# Side-chain changes in a nanobody against a Chloroflexota diphosphokinase

The starting design was a 120-residue nanobody directed at 2-amino-4-hydroxy-6-hydroxymethyldihydropteridine diphosphokinase from Chloroflexota. All structures and binding changes here were computed, not observed in experiments. Numbering is sequential along each chain.

Target: MIAYLSIGTNTNHRANIEAALNLLRQQVTVTAVSDIHEFADHRGGALVYWNLAVAIETDLTQEALKRDVLRQIERTLGRDRSSELVTIDLDIVMFDGKSTPDIELDHVAIPLAEIMPSS

Starting design: EVQLVESGGGLVQPGGSLRLSCAASGFTVRDYYMAWFRQAPGKEREFVAESGKSGRANYGASVVGRFTMSRDDSKNTVYLQMNSLRAEDTAVYYCAATKTLRVFPLFDYWGQGTLVTVSS

Predicted structure:
């Protein structure tokens, strides 16, 4: 099955992205990686997001991919949900051809367009 | 037509400070991702610092807490303030620019470099 992920961070950007991709590649086959795009953090302040999209191949279910891979990477990289700092956020935005509403957000759509096949 | 010109390198004692400048022409630094790299003799080029268009900087582990990158869009210039210099900071320092931010840090434009020597 093919899934598309949205990856974002608003702190220590390059190091967190590199660490997340290294951890992700240990669990699934990464077949495409977008360029990185910078977006303002809507929660305010001087924080900015770096966002990218990846395509993966996996035999996992969508629930298992989220629970056993993506959430574990977020824990390993020290994501603190009480903090405004997001060390890493990995979300499934399309799984086996089914998309989520988040696919319409600019920080998802713009990187995703670089790696999706043309329709 | 694009040029990046580094300056401010020189000989400095351990514990000292230097400020490097990189003057850009042929493009507006506000629209570009800017970075500093360094290369010591016989070693691979090492990432030092990068700045997003917002001015937020990320640093290599070997320099975090000692180096500060900044930009002055009105002068079309970026800076690297280097404090608490050590012998291992001896290298040619390069300014780099790209319009596209990539996971692997490939930069489209590079300066000629400025030599920093840290020696007692």
């Amino acid at each position: 099955m093919i899934a598309y992920l949205s990856i974002g961070t608003n702190t220590n950007h390059r190091a967190n992205i590199e660490a997340a991709l290294n951890l992700l590649r240990q669990q699934v086959t990464v077949t495409a990686v977008s360029d990185i795009h910078e977006f303002a953090d809507h929660r305010g302040g001087a924080l900015v997001y770096w966002n990218l999209a990846v395509a993966i191949e996996t035999d996992l279910t969508q629930e298992a991919l989220k629970r056993d891979v993506l959430r574990q990477i977020e824990r390993t990289l020290g994501r603190d949900r009480s903090s405004e700092l997001v060390t890493i956020d990995l979300d499934i935005v399309m799984f086996d051809g089914k998309s989520t509403p988040d696919i319409e957000l600019d920080h998802v759509a713009i990187p995703l367009a670089e790696i999706m096949p043309s329709s | 037509e694009v040029q990046l010109v580094e300056s401010g390198g020189g000989l400095v004692q351990p514990g000292g400070s230097l400020r490097l400048s990189c003057a850009a022409s042929g493009f507006t630094v506000r629209d570009y991702y800017m970075a500093w790299f360094r290369q010591a003799p016989g070693k691979e080029r090492e990432f030092v610092a990068e700045s997003g268009k917002s001015g937020r900087a990320n640093y290599g582990a070997s320099v975090v807490g000692r180096f500060t990158m900044s930009r002055d869009d009105s002068k079309n210039t970026v800076y690297l303030q280097m404090n608490s210099l050590r012998a291992e900071d001896t290298a040619v320092y390069y300014c780099a620019a790209t319009k596209t931010l990539r996971v692997f840090p490939l930069f489209d434009y590079w300066g000629q470099g400025t030599l920093v020597t840290v020696s007692s």

In CDR3, binder L101 paired its backbone with target I36 and lay against I36 and W50. Binder R102 and V103 made backbone hydrogen bonds to target R14, V103 also touched L21 and I36, and T100 rested on D35.

In CDR2, binder E50 formed a salt bridge with target R14, R56 reached A46 and V48, and N58 hydrogen-bonded to H13. Binder Y33, K53 and S54 gathered around target E38. Each trial was built on the best design so far, called the reference.

## Trial 1: L101F

The L101F form was predicted to perform far worse than the reference. Leucine had fitted against target I36 and W50, whereas phenylalanine gave no reliable model of the complex. A rigid ring may be too bulky here to preserve the backbone pairing with I36.

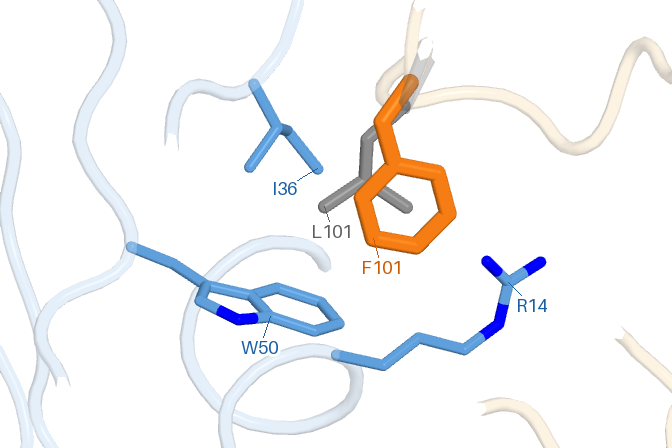
L101F beside target R14, I36 and W50, with the old side chain gray, the new one orange and target residues blue. Throughout, dashed lines are the polar contacts of just the one model drawn; some don't hold up in repeat predictions, and the text doesn't count them.

## Trial 2: G52L, N58V, P105Y

Introducing G52L, N58V and P105Y decreased predicted affinity. Binder L52 gained packing on target E38, V48 and W50, and Y105 on R14. However, V58 traded asparagine's hydrogen bonds to target H13 for contact with W50, and binder E50 and R56 lost packing. These losses may have outweighed the gains, though no change could be blamed individually.

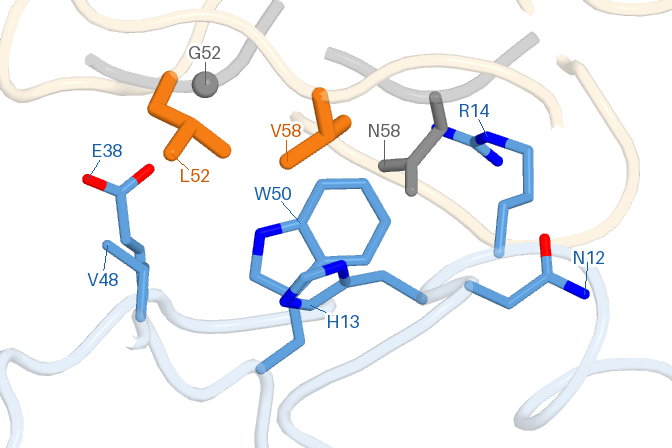
N58V and G52L near target H13, R14, E38, V48 and W50.

## Trial 3: T98S

T98S was predicted to give a better binder and became the reference. Neither side chain touched the target steadily, so the effect was presumably indirect, perhaps a resettling of CDR3 without threonine's methyl group.

Target D35 gained a hydrogen bond from binder T100 and a salt bridge from R102, and framework F47 met target R14. Binder K53 and S54 lost their backbone bonds to target E38, and E50 left target W50.

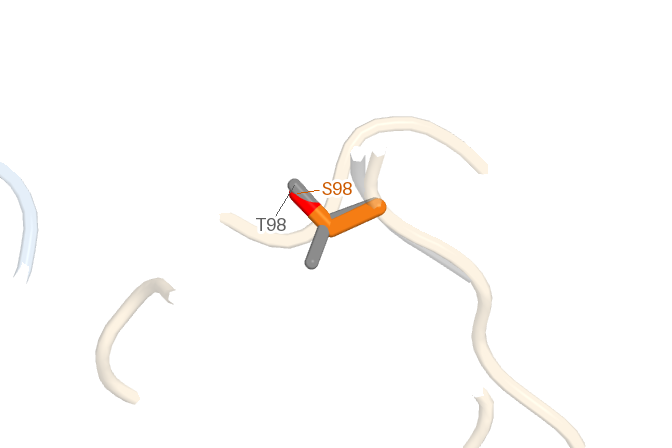
T98S, with the old binder laid onto the new pose and no target residue close enough to draw.

## Trial 4: L106M

In the model, the L106M form performed on a par with the reference and was not kept. Both hydrophobic side chains only grazed target V33, consistent with a peripheral position.

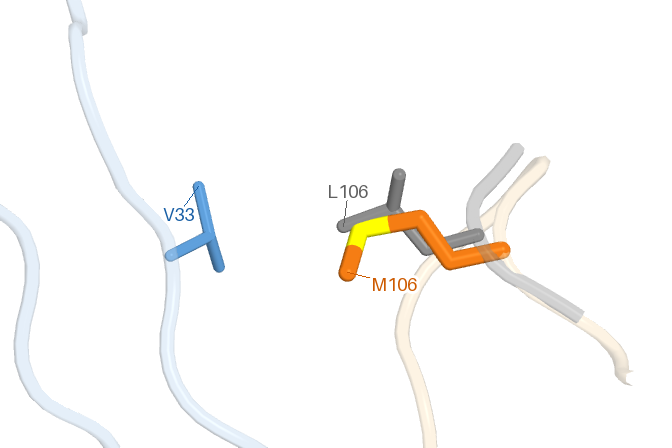
L106M next to target V33.

## Trial 5: S54D, A57I, N58P, P105E

Together, S54D, A57I, N58P and P105E increased predicted affinity, and all were carried forward. Binder E105 formed a salt bridge with target R25, which proline could not offer. None of the new CDR2 residues held a steady contact, and N58 had by then only brushed target W50.

Elsewhere, binder R102, F104 and L106 gained packing on target D35, E18 and V33 respectively, while E50 lost its packing on R14 and V103 on I36. The new charge pair may have helped, but it was not tested alone.

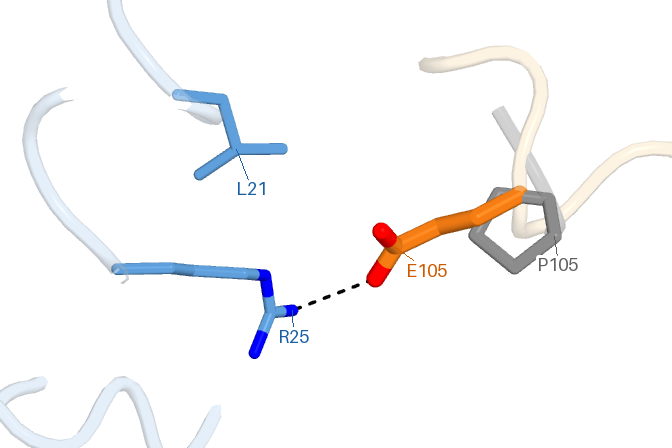
P105E near target L21 and R25.

## Trial 6: T100V, L101F, F104I, F107Y

The variant with T100V, L101F, F104I and F107Y was predicted to be a far worse binder. It had no dependable pose. Valine removed the hydroxyl suited to bonding with target D35, while positions 104 and 107 had lain against target E18 and R14. Since L101F had been very damaging alone, the result said little about the other changes.

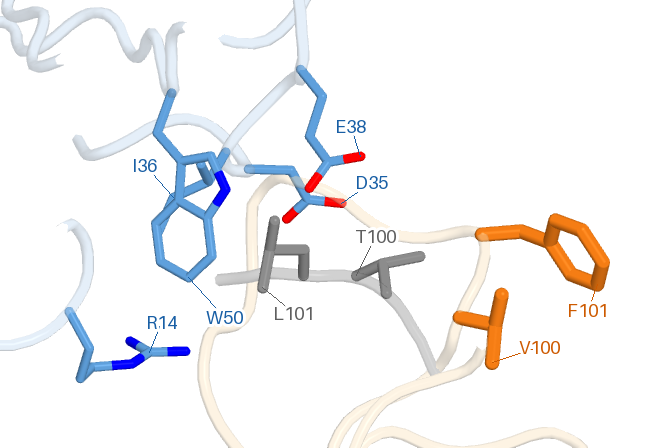
L101F and T100V laid onto the earlier pose, near target R14, D35, I36, E38 and W50.

## Trial 7: G52L, F104L, E105P

The form combining G52L, F104L and E105P was predicted to outperform the reference and replaced it. Binder L52 supplied a hydrophobic side chain against target W50, where glycine had none. L104 kept the packing and backbone bond to target E18 and added a backbone bond to R25. Restoring P105 gave up the R25 salt bridge, which was evidently dispensable in this combination.

Binder R56 gained a salt bridge to target E38, although D54 now sat near that same negative charge. Binder E50 packed on target R14 again, while R102 and L106 lost packing. G52L had also appeared in the weaker variant of trial 2, so its own contribution remained uncertain.

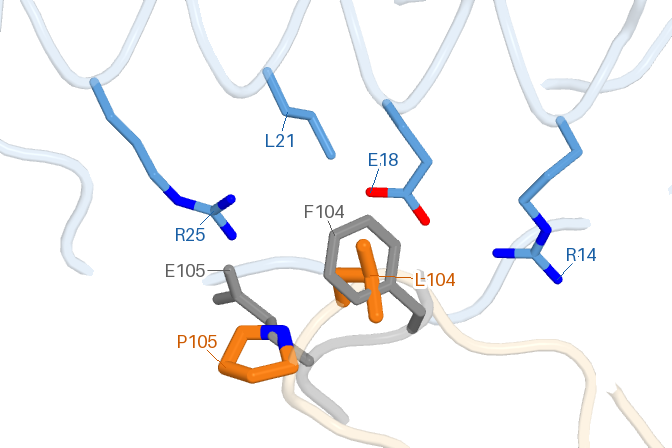
F104L and E105P near target R14, E18, L21 and R25.

## Trial 8: L104V

Introducing L104V left predicted affinity about the same, so leucine stayed. Valine retained the packing on target E18 and the backbone bonds to E18 and R25, suggesting that a smaller hydrophobic side chain sufficed.

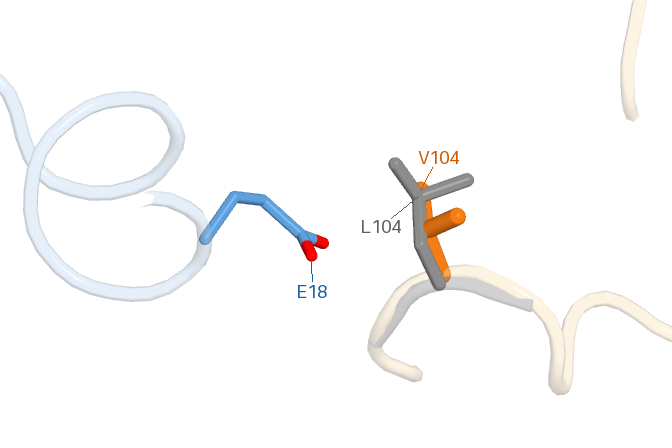
L104V against target E18.

## Trial 9: R56H, T100S, L101F, V103A

Combining R56H, T100S, L101F and V103A gave a far worse predicted binder. No convincing pose emerged. Histidine was a poor substitute for arginine's charge opposite target E38, and alanine offered less surface to target L21, V33 and I36, though serine kept a hydroxyl for D35. Again, L101F alone could have accounted for the loss.

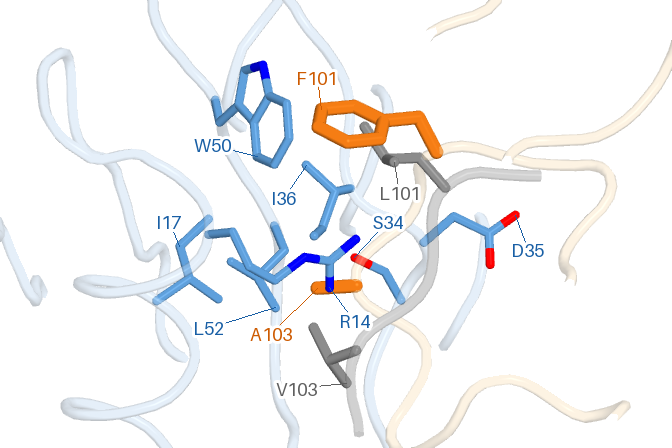
L101F and V103A laid onto the earlier pose, near target residues including R14, I17, I36, W50 and L52.

## Trial 10: R102N

The R102N form was computed to perform far worse than the reference. Arginine had made a salt bridge with target D35 and a backbone bond to R14. Asparagine, short and neutral, could not supply that charge pair, and the complex could not be modelled reliably.

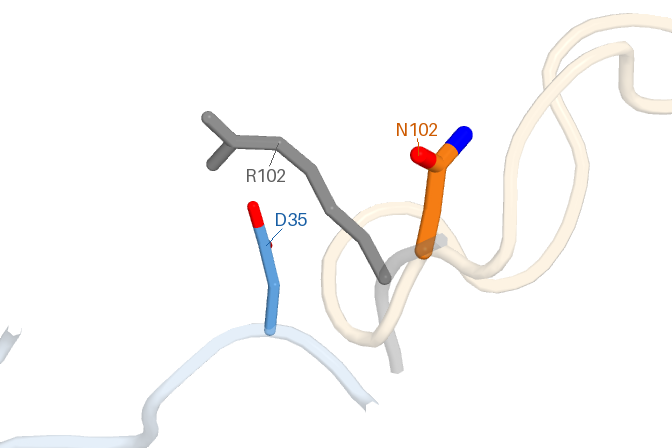
R102N near target D35.

## Trial 11: R102Q

Introducing R102Q sharply decreased predicted affinity. Glutamine is longer than asparagine but also uncharged, and it likewise left the pose uncertain. A polar group alone seemed insufficient opposite target D35.

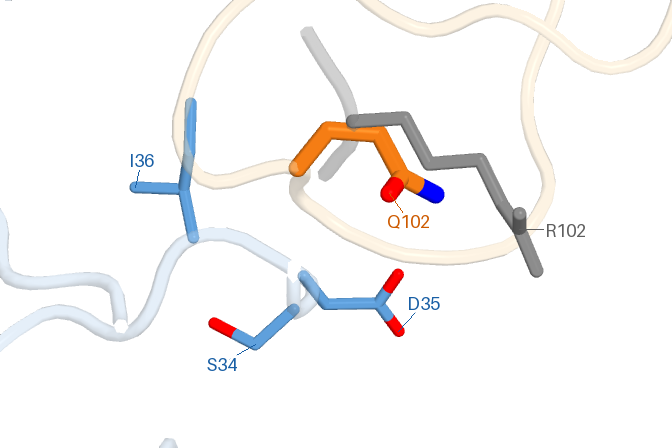
R102Q laid onto the earlier pose, near target S34, D35 and I36.

## Trial 12: L101D, V103A, F107I

The L101D, V103A and F107I variant was expected to be a far worse binder. It found no trustworthy pose. Aspartate put a charge where leucine had met target I36 and W50, alanine trimmed the neighbouring hydrophobic contact, and isoleucine replaced the ring against target R14. Any of these could have contributed.

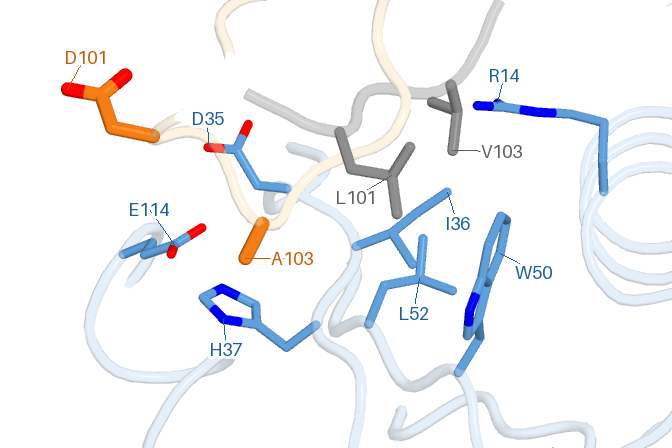
V103A and L101D laid onto the earlier pose, near target residues including R14, D35, I36, W50 and L52.

## Trial 13: F107I

Alone, the F107I form was predicted to perform worse than the reference. Phenylalanine had packed on target R14, and isoleucine made no lasting contact. A flat aromatic ring probably suits arginine better than a shorter, branched chain does. The loss was milder than in trial 12, implicating the other changes there as well.

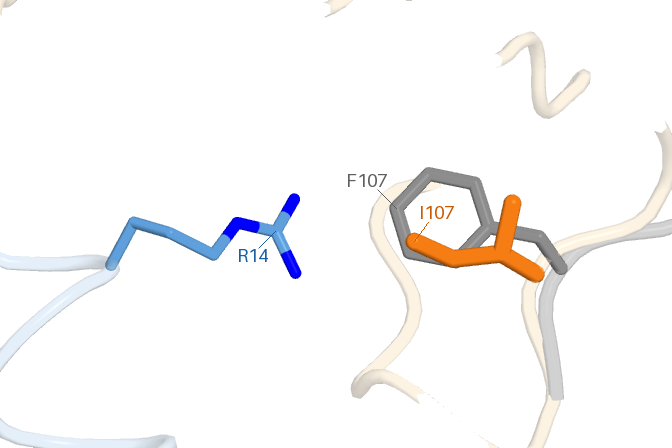
F107I beside target R14.

## Trial 14: P105L

Introducing P105L left predicted affinity essentially unchanged, and proline was retained. Both residues only skimmed target R25. Binder F37 gained packing on target R14, and R102 on D35, without a clear benefit.

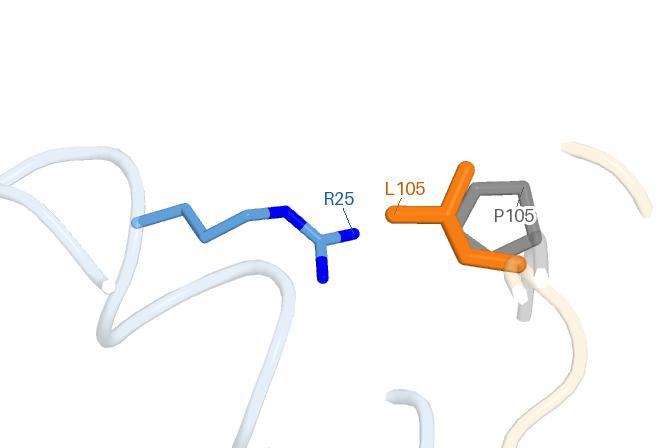
P105L near target R25.

## Trial 15: L104R

L104R was predicted to make a far worse binder. Leucine had lain against target E18 with backbone bonds to E18 and R25, but arginine yielded no credible pose. Although a positive charge might seem to suit E18, a long, charged chain may have fitted poorly so near R25.

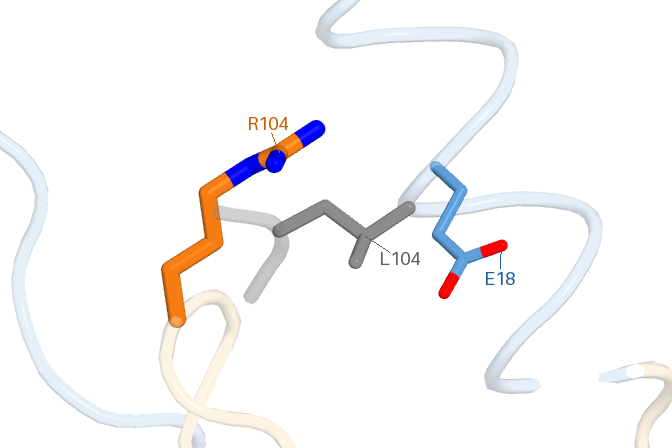
L104R near target E18.

## Trial 16: R102W

The R102W form was modelled as performing far worse than the reference. Tryptophan offered bulk but no charge for target D35, and the binder could not be placed with confidence. As with the amides, loss of the salt bridge was a plausible cause.

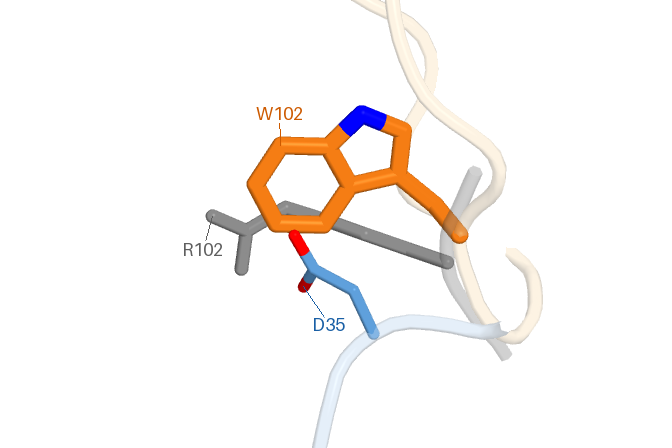
R102W near target D35.

## The resulting design and what the target wants

The best design came from trial 7. It differed from the start by G52L, S54D, A57I, N58P, T98S and F104L, and was predicted to bind far better, with a confidently modelled interface.

Final design: EVQLVESGGGLVQPGGSLRLSCAASGFTVRDYYMAWFRQAPGKEREFVAESLKDGRIPYGASVVGRFTMSRDDSKNTVYLQMNSLRAEDTAVYYCAASKTLRVLPLFDYWGQGTLVTVSS

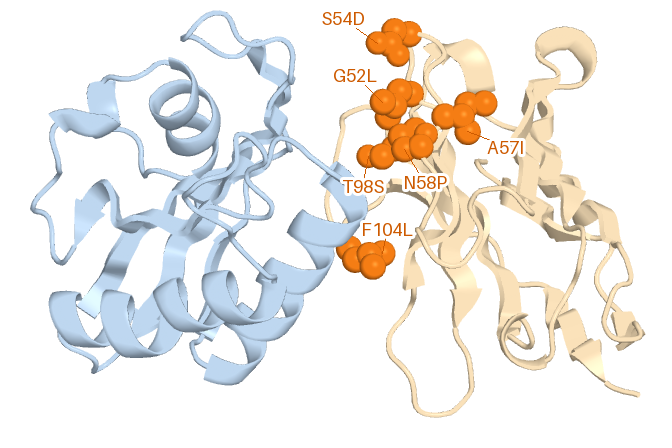
The final complex, with the target pale blue, the binder pale orange and side chains that differ from the start as orange spheres.

The predictions favored an interface carried by CDR3: leucine at binder 101 against target I36 and W50, arginine at 102 opposite D35, a compact hydrophobic residue at 104 against E18, and phenylalanine at 107 on R14. Serine was preferred over threonine at 98, while 105 and 106 tolerated the hydrophobic swaps tested singly.

The favored design also placed binder T100 at target D35, V103 on L21, V33 and I36, F47 and E50 at R14, L52 on W50, and R56 opposite E38, though none was tested in isolation. The predictions argued against phenylalanine at 101, uncharged replacements at 102, arginine at 104 and isoleucine at 107, and less directly against aspartate at 101.